The target was a UrcA family protein from Alphaproteobacteria.

Target sequence: MKKTVLLAGALLASLQSHAVTAQSLPRYDVKAHCREVAAFGGAFSESTMDGCMQMEQSAYDQLKRTFPDLSASMRKHCDEVASFGGHGSYSTLQGCIQMEQSSARRNAGTEFKY

Starting minibinder sequence: MTKAEKQSIMVRLAIIFAFYESAGGKLDREGLDGVISQLNYLLSLVKKNKNPDPELEKEVEENLKAFKELRQ

Co-folded model of the target and the binder:
Amino acid sequence: MKKTVLLAGALLASLQSHAVTAQSLPRYDVKAHCREVAAFGGAFSESTMDGCMQMEQSAYDQLKRTFPDLSASMRKHCDEVASFGGHGSYSTLQGCIQMEQSSARRNAGTEFKY
Amino acid sequence: MTKAEKQSIMVRLAIIFAFYESAGGKLDREGLDGVISQLNYLLSLVKKNKNPDPELEKEVEENLKAFKELRQ
Repeated sequence: MKKTVLLAGALLASLQSHAVTAQSLPRYDVKAHCREVAAFGGAFSESTMDGCMQMEQSAYDQLKRTFPDLSASMRKHCDEVASFGGHGSYSTLQGCIQMEQSSARRNAGTEFKY
Repeated sequence: MTKAEKQSIMVRLAIIFAFYESAGGKLDREGLDGVISQLNYLLSLVKKNKNPDPELEKEVEENLKAFKELRQ
């Protein structure tokens, strides 16, 4: 059955996985961010590293669902805020978005008092 | 400092306080050391800026002092 093996090999080479793309969510180097925080002020802290990574993972998991629905200007602004210092932080990104959304809701209801 | 840079520091401070409050104000010594390490990092970002904001620097320093007091 040598010719059957050759045909099967050719067909398998074209397998493609359809990935759901999170096109709007930036890709931060979270480990580099957390290593920098955990090492700051002297000795590296494993507990700080662990806590940072857990906080970042939690923020990332929430942002996957919510970030694509944000306005382009809010996405761009908060990416800039979260990227300050070099590596980016998903917890900072989430915090920026929450503060911007809260302010937007407040502005929609605000009347100036003379 | 630019508006985005100031907001980045302010957001990170707010996250630290939210973390502290979610722990019921009961961080152990390792948790307090982690907060202090992060505040020192934020202070370094402010101080190394080409145009540091003195009011923001003071705010970060005051927070750092407060958590060091809790660490005692």

All structures and binding effects described here were computed, and none came from measurement.

The first round changed S to N at position 44, in the binder's second helix. The variant was predicted to bind better than the starting design. Both side chains packed against target F40, and the slightly larger amide may have covered that ring more fully. Elsewhere, binder S37 lost a hydrogen bond to the backbone of target V37, so the contacts did not clearly explain the gain. The N44 variant became the working design.

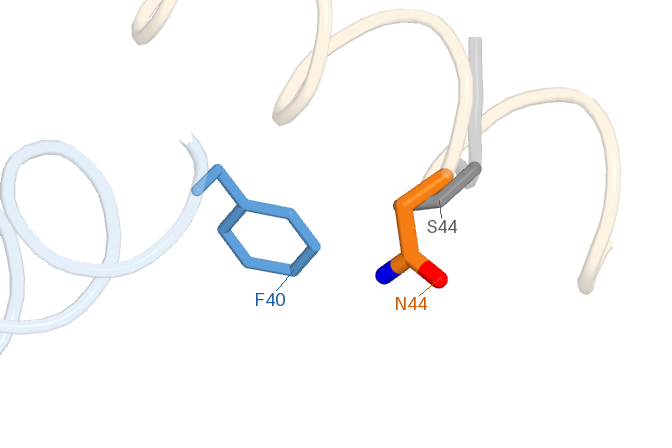
S to N at position 44 beside target F40, with the old side chain in gray, the new one in orange and target residues in blue. Here and below, any dashes link polar atoms that lie close in one sampled model; only those that persist from model to model count as bonds in the text.

The second round tested L to F at the neighboring position 45. This change was predicted to weaken the interaction greatly. Binder L45 had packed against F84 and G85 in a target loop, whereas the phenylalanine variant could not be placed reliably on the target. A rigid ring was perhaps too bulky for a space that suited leucine, and L45 was kept.

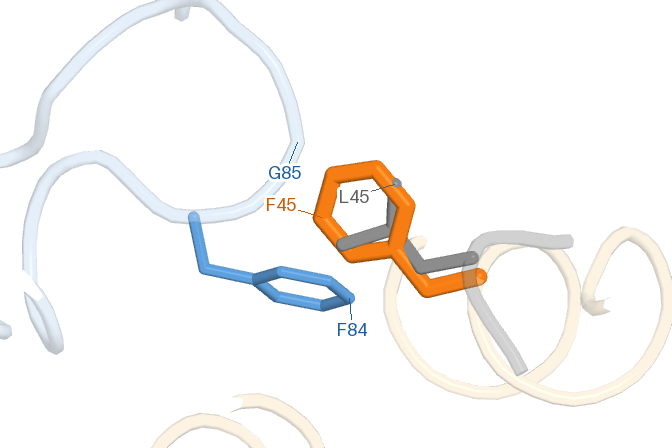
L to F at position 45, with target F84 and G85.

Round three changed G to N at position 34, also in the second helix. Predicted binding was essentially preserved. The glycine had only grazed target T48, while asparagine packed against it and hydrogen-bonded to its side chain and backbone. Binder E30 also gained a hydrogen bond to target S47, and binder S37 recovered its bond to the target V37 backbone. These bonds may only have repaid the cost of removing polar groups from water. The change was not adopted.

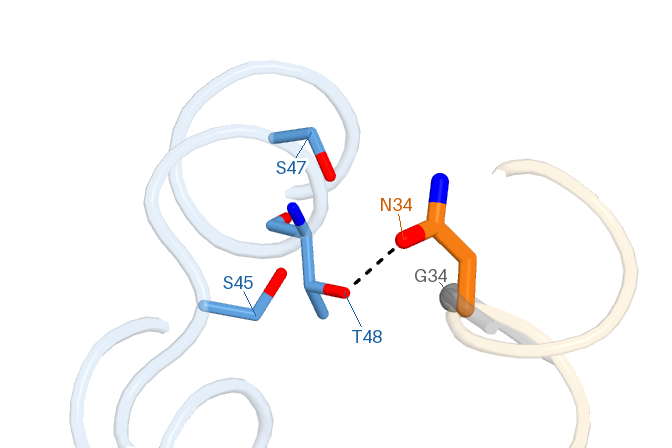
G to N at position 34, with target S45, S47 and T48.

Round four replaced Y with R at position 41. With arginine present, predicted binding was greatly diminished. Binder Y41 had lain against target E36, V37 and F40. Arginine still touched E36 and F40 and formed a salt bridge with E36, but it lost V37. Although binder S37 regained its hydrogen bond to the backbone of that valine, the new polar contacts apparently could not replace a broad aromatic face on a partly hydrophobic patch. Y41 stayed.

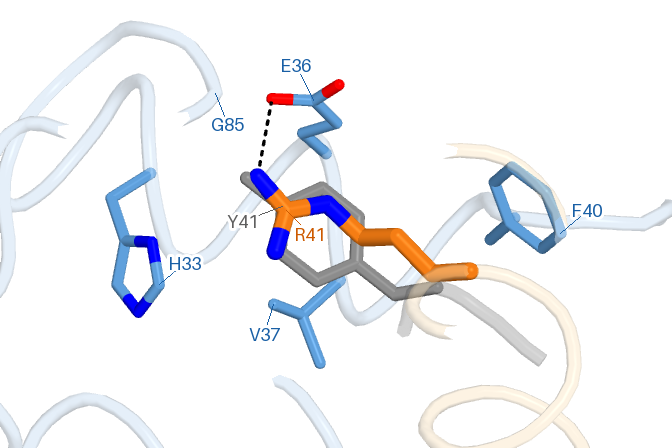
Y to R at position 41, with target H33, E36, V37, F40 and G85.

In round five, S to A at position 37 was modeled, and the predicted complex was destabilized. The binder's serine had made only glancing contact with target V37, A38, F40 and T48, and alanine kept only the light touches on V37 and F40. The hydroxyl may have been useful in this particular arrangement, but such faint contacts offered no firm explanation. The serine was retained.

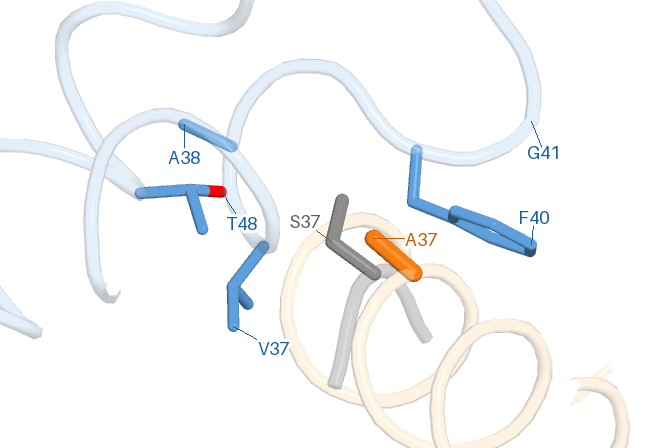
S to A at position 37, with target V37, A38, F40, G41 and T48.

Round six moved to the binder's first helix and changed R to I at position 12. The variant looked far worse than the working design in predicted binding. Binder R12 had packed against target T92 and hydrogen-bonded to the backbone of target F84. With isoleucine, which is shorter, branched and uncharged, no dependable model of the complex emerged. The change was discarded.

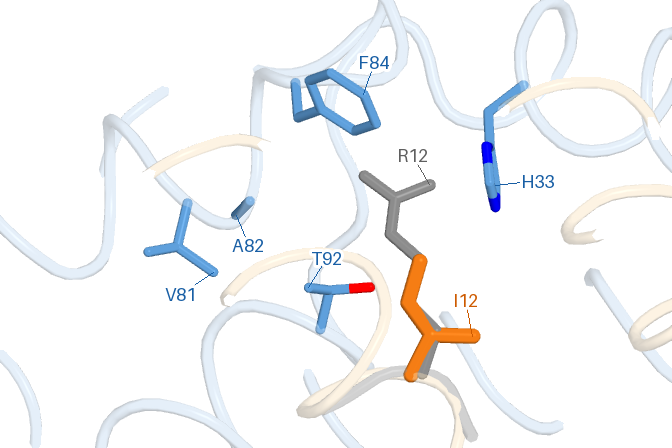
R to I at position 12, with target H33, V81, A82, F84 and T92.

Round seven tested A to V at position 4, near the start of the same helix. The change strengthened the predicted interaction. Alanine had packed against target E80 alone, and valine reached target V81 as well, although binder M1 lost its contact with target F84. The added methyl groups probably filled a small gap beside a hydrophobic neighbor. V4 joined N44 in the working design.

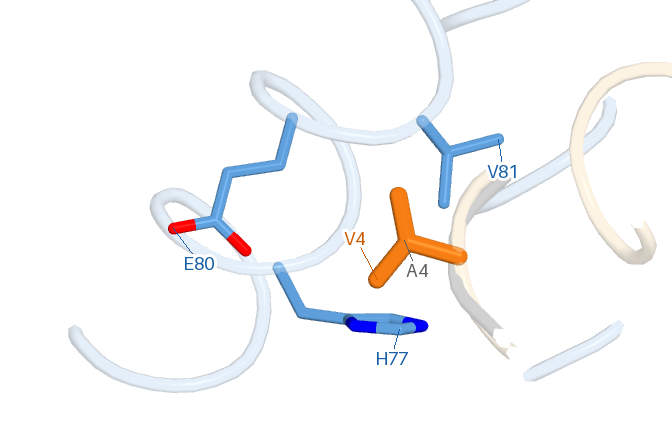
A to V at position 4, with target H77, E80 and V81.

Round eight changed R to A at position 12. Predicted binding was severely impaired, and the binder had no convincing position on the target. A methyl group could neither supply the arginine's hydrogen bond to the target F84 backbone nor plausibly match its packing on target T92. This suggested that the failure of isoleucine had not been simply a matter of branching. R12 was kept.

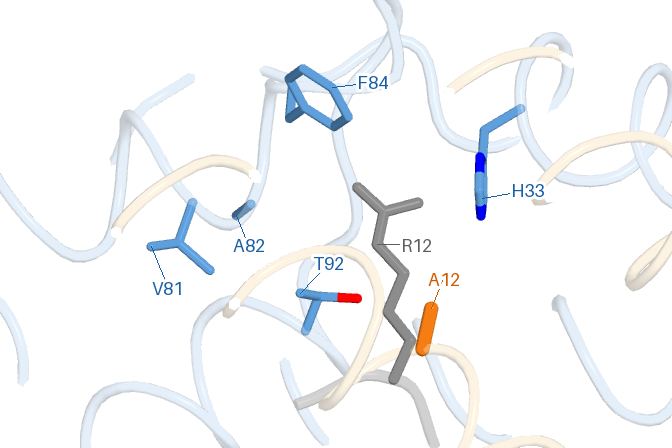
R to A at position 12, with target H33, V81, A82, F84 and T92.

Round nine tried R to T at position 12. In the presence of threonine, modeled binding appeared much diminished. The new hydroxyl hydrogen-bonded to target T92, but the arginine's packing on T92 and its bond to the target F84 backbone were both gone. A short polar residue thus seemed insufficient here, even when it found a partner. The change was dropped.

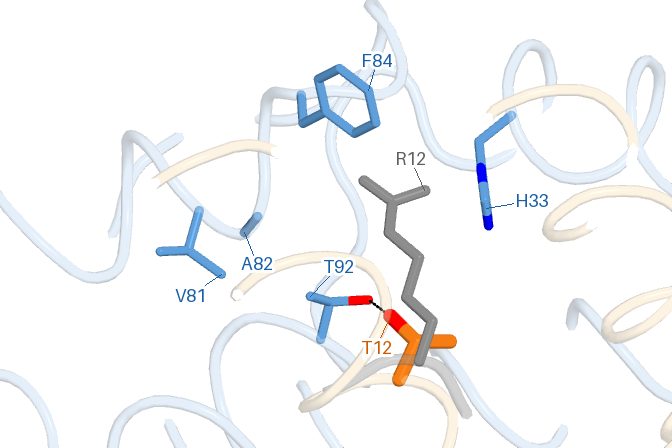
R to T at position 12, with target H33, V81, A82, F84 and T92.

In round ten, S to D at position 8 was modeled, and the predicted complex was strongly destabilized. Binder S8 had nestled against target V81 and F84 and hydrogen-bonded to the V81 backbone. The aspartate variant gave no trustworthy bound structure. A charged carboxylate cannot donate a hydrogen bond to a backbone carbonyl, and it was probably costly to bury between hydrophobic side chains. S8 remained.

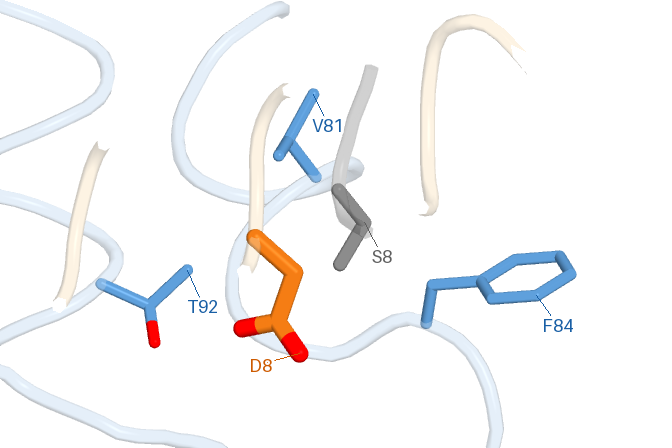
S to D at position 8, with target V81, F84 and T92.

Round eleven changed E to Q at position 5. The variant was predicted to bind neither better nor worse than the working design. Glutamine packed against target F84 just as glutamate had. The two are nearly the same shape, so this contact probably depended on the body of the side chain more than its charge. The working design kept E5.

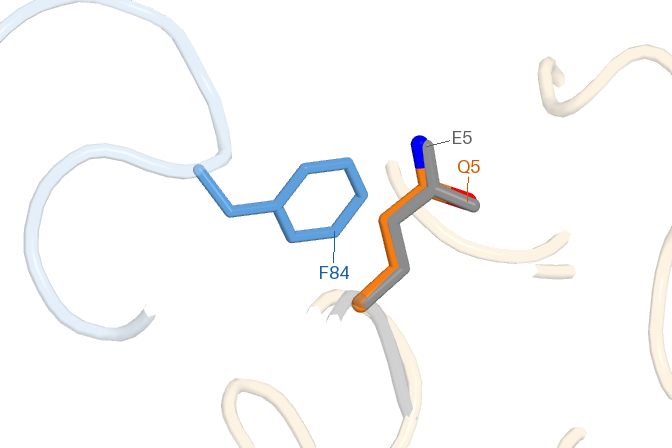
E to Q at position 5, with target F84.

Round twelve tested Q to R at position 7. The change left the predicted interaction much as it was. Binder Q7 had hydrogen-bonded to target H77 and E100 while packing on target V81. Arginine kept the packing and exchanged those bonds for a salt bridge with E100, apparently an even trade between long polar side chains. It was not carried forward.

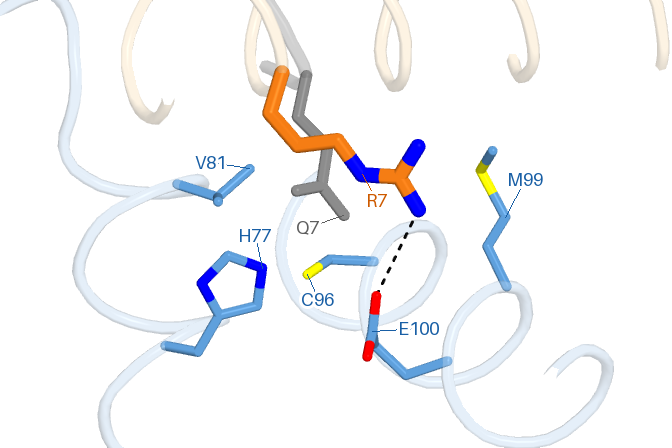
Q to R at position 7, with target H77, V81, C96, M99 and E100.

Round thirteen changed I to W at position 9. Predicted binding was heavily impaired. Binder I9 had packed against target F84, and with tryptophan the binding arrangement became uncertain. Binder residues 5, 8 and 45 also surrounded F84, so there may have been no room for an indole ring. As at position 45, a larger aromatic residue was a poor substitute for an aliphatic one beside this loop, and I9 was retained.

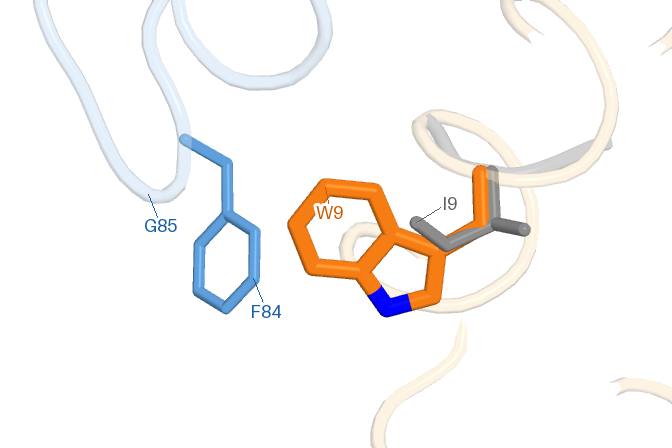
I to W at position 9, with target F84 and G85.

Round fourteen replaced R with K at position 12. With lysine present, predicted binding appeared unaffected. Lysine packed against target T92 and hydrogen-bonded to it, giving up the bond to the target F84 backbone, while binder L45 lost contact with target G85. That backbone bond was therefore not essential in the model. What lysine shared with arginine, and the earlier substitutes lacked, was a long, flexible chain with a positive tip. With no gain, R12 stayed.

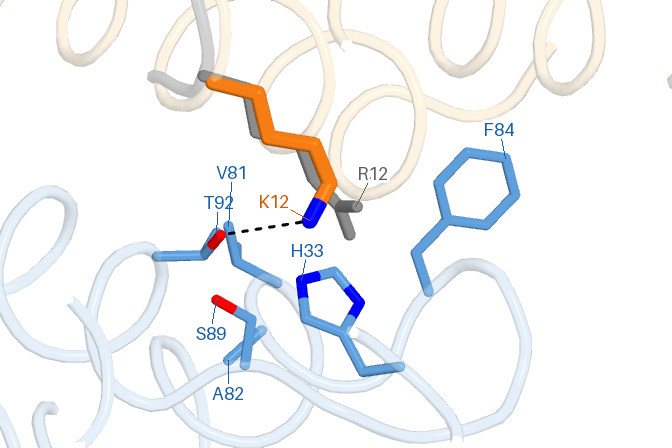
R to K at position 12, with target H33, V81, A82, F84, S89 and T92.

In round fifteen, R to W at position 12 was modeled, and the predicted complex was greatly destabilized. No credible bound arrangement replaced the one in which arginine had contacted target F84 and T92. Tryptophan is large and can donate a hydrogen bond, but it is rigid and neutral. The result again pointed to flexible reach, positive charge or both, and the change was rejected.

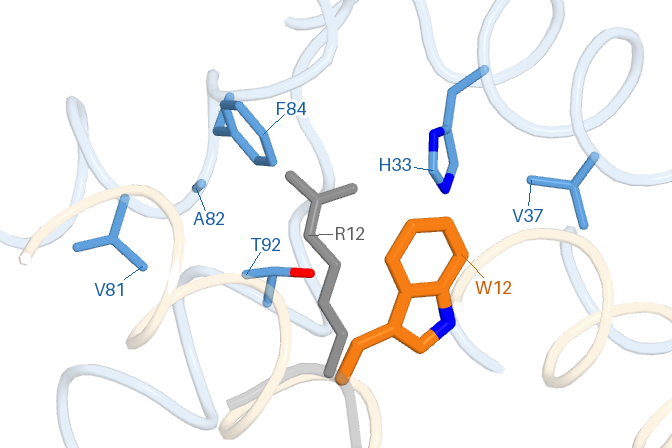
R to W at position 12, with target H33, V37, V81, A82, F84 and T92.

Round sixteen changed V to W at position 4. The variant was predicted to be a far poorer binder than the working design. Tryptophan packed against target H77 and abandoned the valine's contacts with target E80 and V81, and binder L45 lost its contact with target G85. The gap that had favored valine over alanine was probably too small for an indole. V4 was kept.

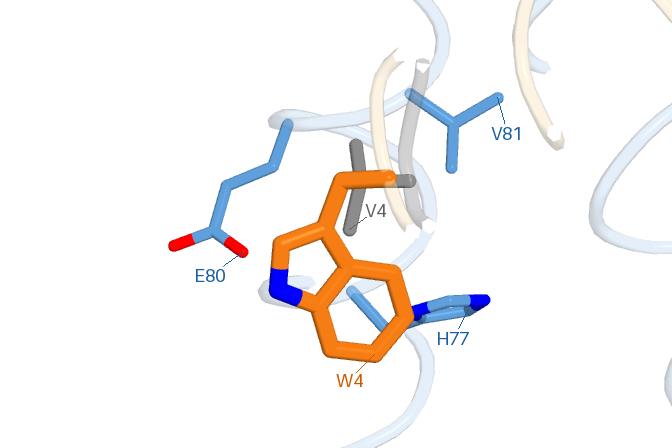
V to W at position 4, with target H77, E80 and V81.

Round seventeen tested G to L at position 34. The change strengthened the predicted interaction. Where glycine had scarcely reached target T48, leucine packed against target G51 and C52. On the first helix, binder I15 gained contacts with target T92 and G95, and binder F19 with target M55, while binder Q38 on the second lost target V37. Unlike asparagine, leucine offered a nonpolar surface to the opening left by the target's glycine, which may have seated both helices better. L34 entered the working design.

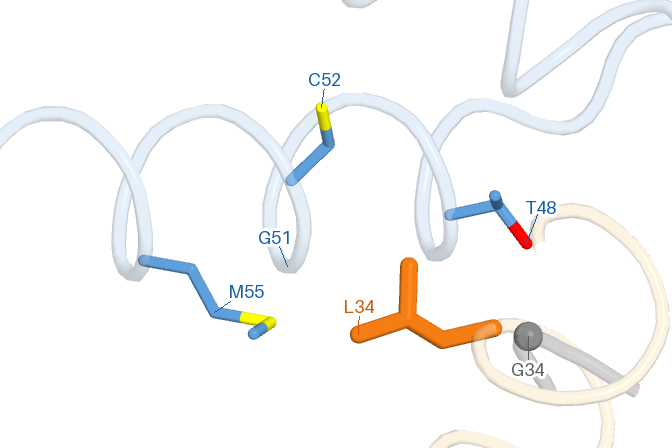
G to L at position 34, with target T48, G51, C52 and M55.

Round eighteen repeated S to A at position 37, now in a design carrying V4 and L34. Predicted binding was preserved. Here the binder's serine packed on target V37 and hydrogen-bonded to the backbone of target G41, and alanine kept only the packing. The contacts did not explain why this loss was tolerated when the same change had been harmful in round five, but its effect evidently depended on the rest of the design. S37 remained.

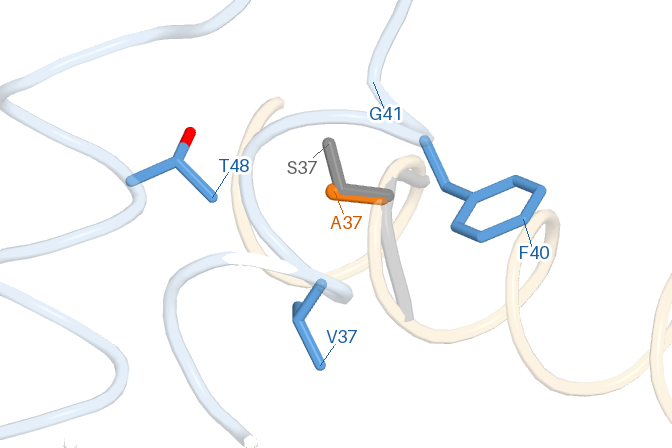
S to A at position 37, with target V37, F40, G41 and T48.

Round nineteen changed F to N at position 19. With asparagine in place, modeled binding appeared unchanged. Binder F19 had packed against target M55, which asparagine only brushed, and binder I15 lost its contact with target T92. These contacts therefore seemed to contribute little, and they were unlikely to account for the gain from L34. The change was not adopted.

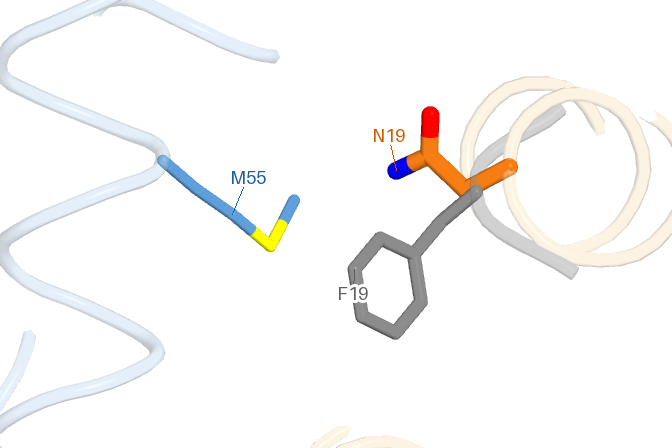
F to N at position 19, with target M55.

The best design overall was the one from round seventeen, combining A to V at position 4, G to L at position 34 and S to N at position 44. Its interface was modeled with confidence, and it was predicted to bind far better than the starting design.

Final sequence: MTKVEKQSIMVRLAIIFAFYESAGGKLDREGLDLVISQLNYLLNLVKKNKNPDPELEKEVEENLKAFKELRQ

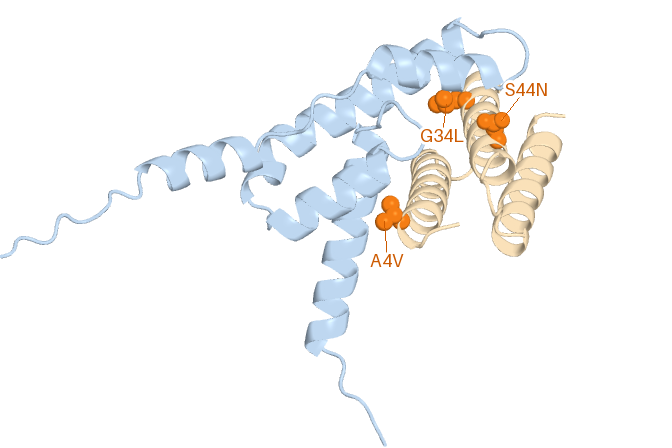
The final complex, with the target in pale blue, the binder in pale orange and the side chains that differ from the start as orange spheres.

The predictions favored a binder that fitted closely around target V81, F84 and T92. On the first helix, this meant a compact hydrophobic residue at position 4, a small hydrogen-bond donor at 8, isoleucine at 9 and a long, positively charged residue at 12. Binder V11 and I15 extended the packing along the target helix bearing T92 and G95, although neither was varied. On the second helix, the models favored leucine at 34 against target G51 and C52, tyrosine at 41 across target E36, V37 and F40, asparagine at 44 against target F40, and leucine at 45 against target F84 and G85.

Binder positions 5, 7 and 19 tolerated the substitutes tried, and serine was the safer choice at 37. The predictions argued against large aromatic rings at 4, 9, 12 and 45, a negative charge at 8, short side chains at 12, and trading the ring at 41 for a salt bridge. Overall, they favored modest additions of well-fitted side-chain volume over additional hydrogen bonds or charge pairs.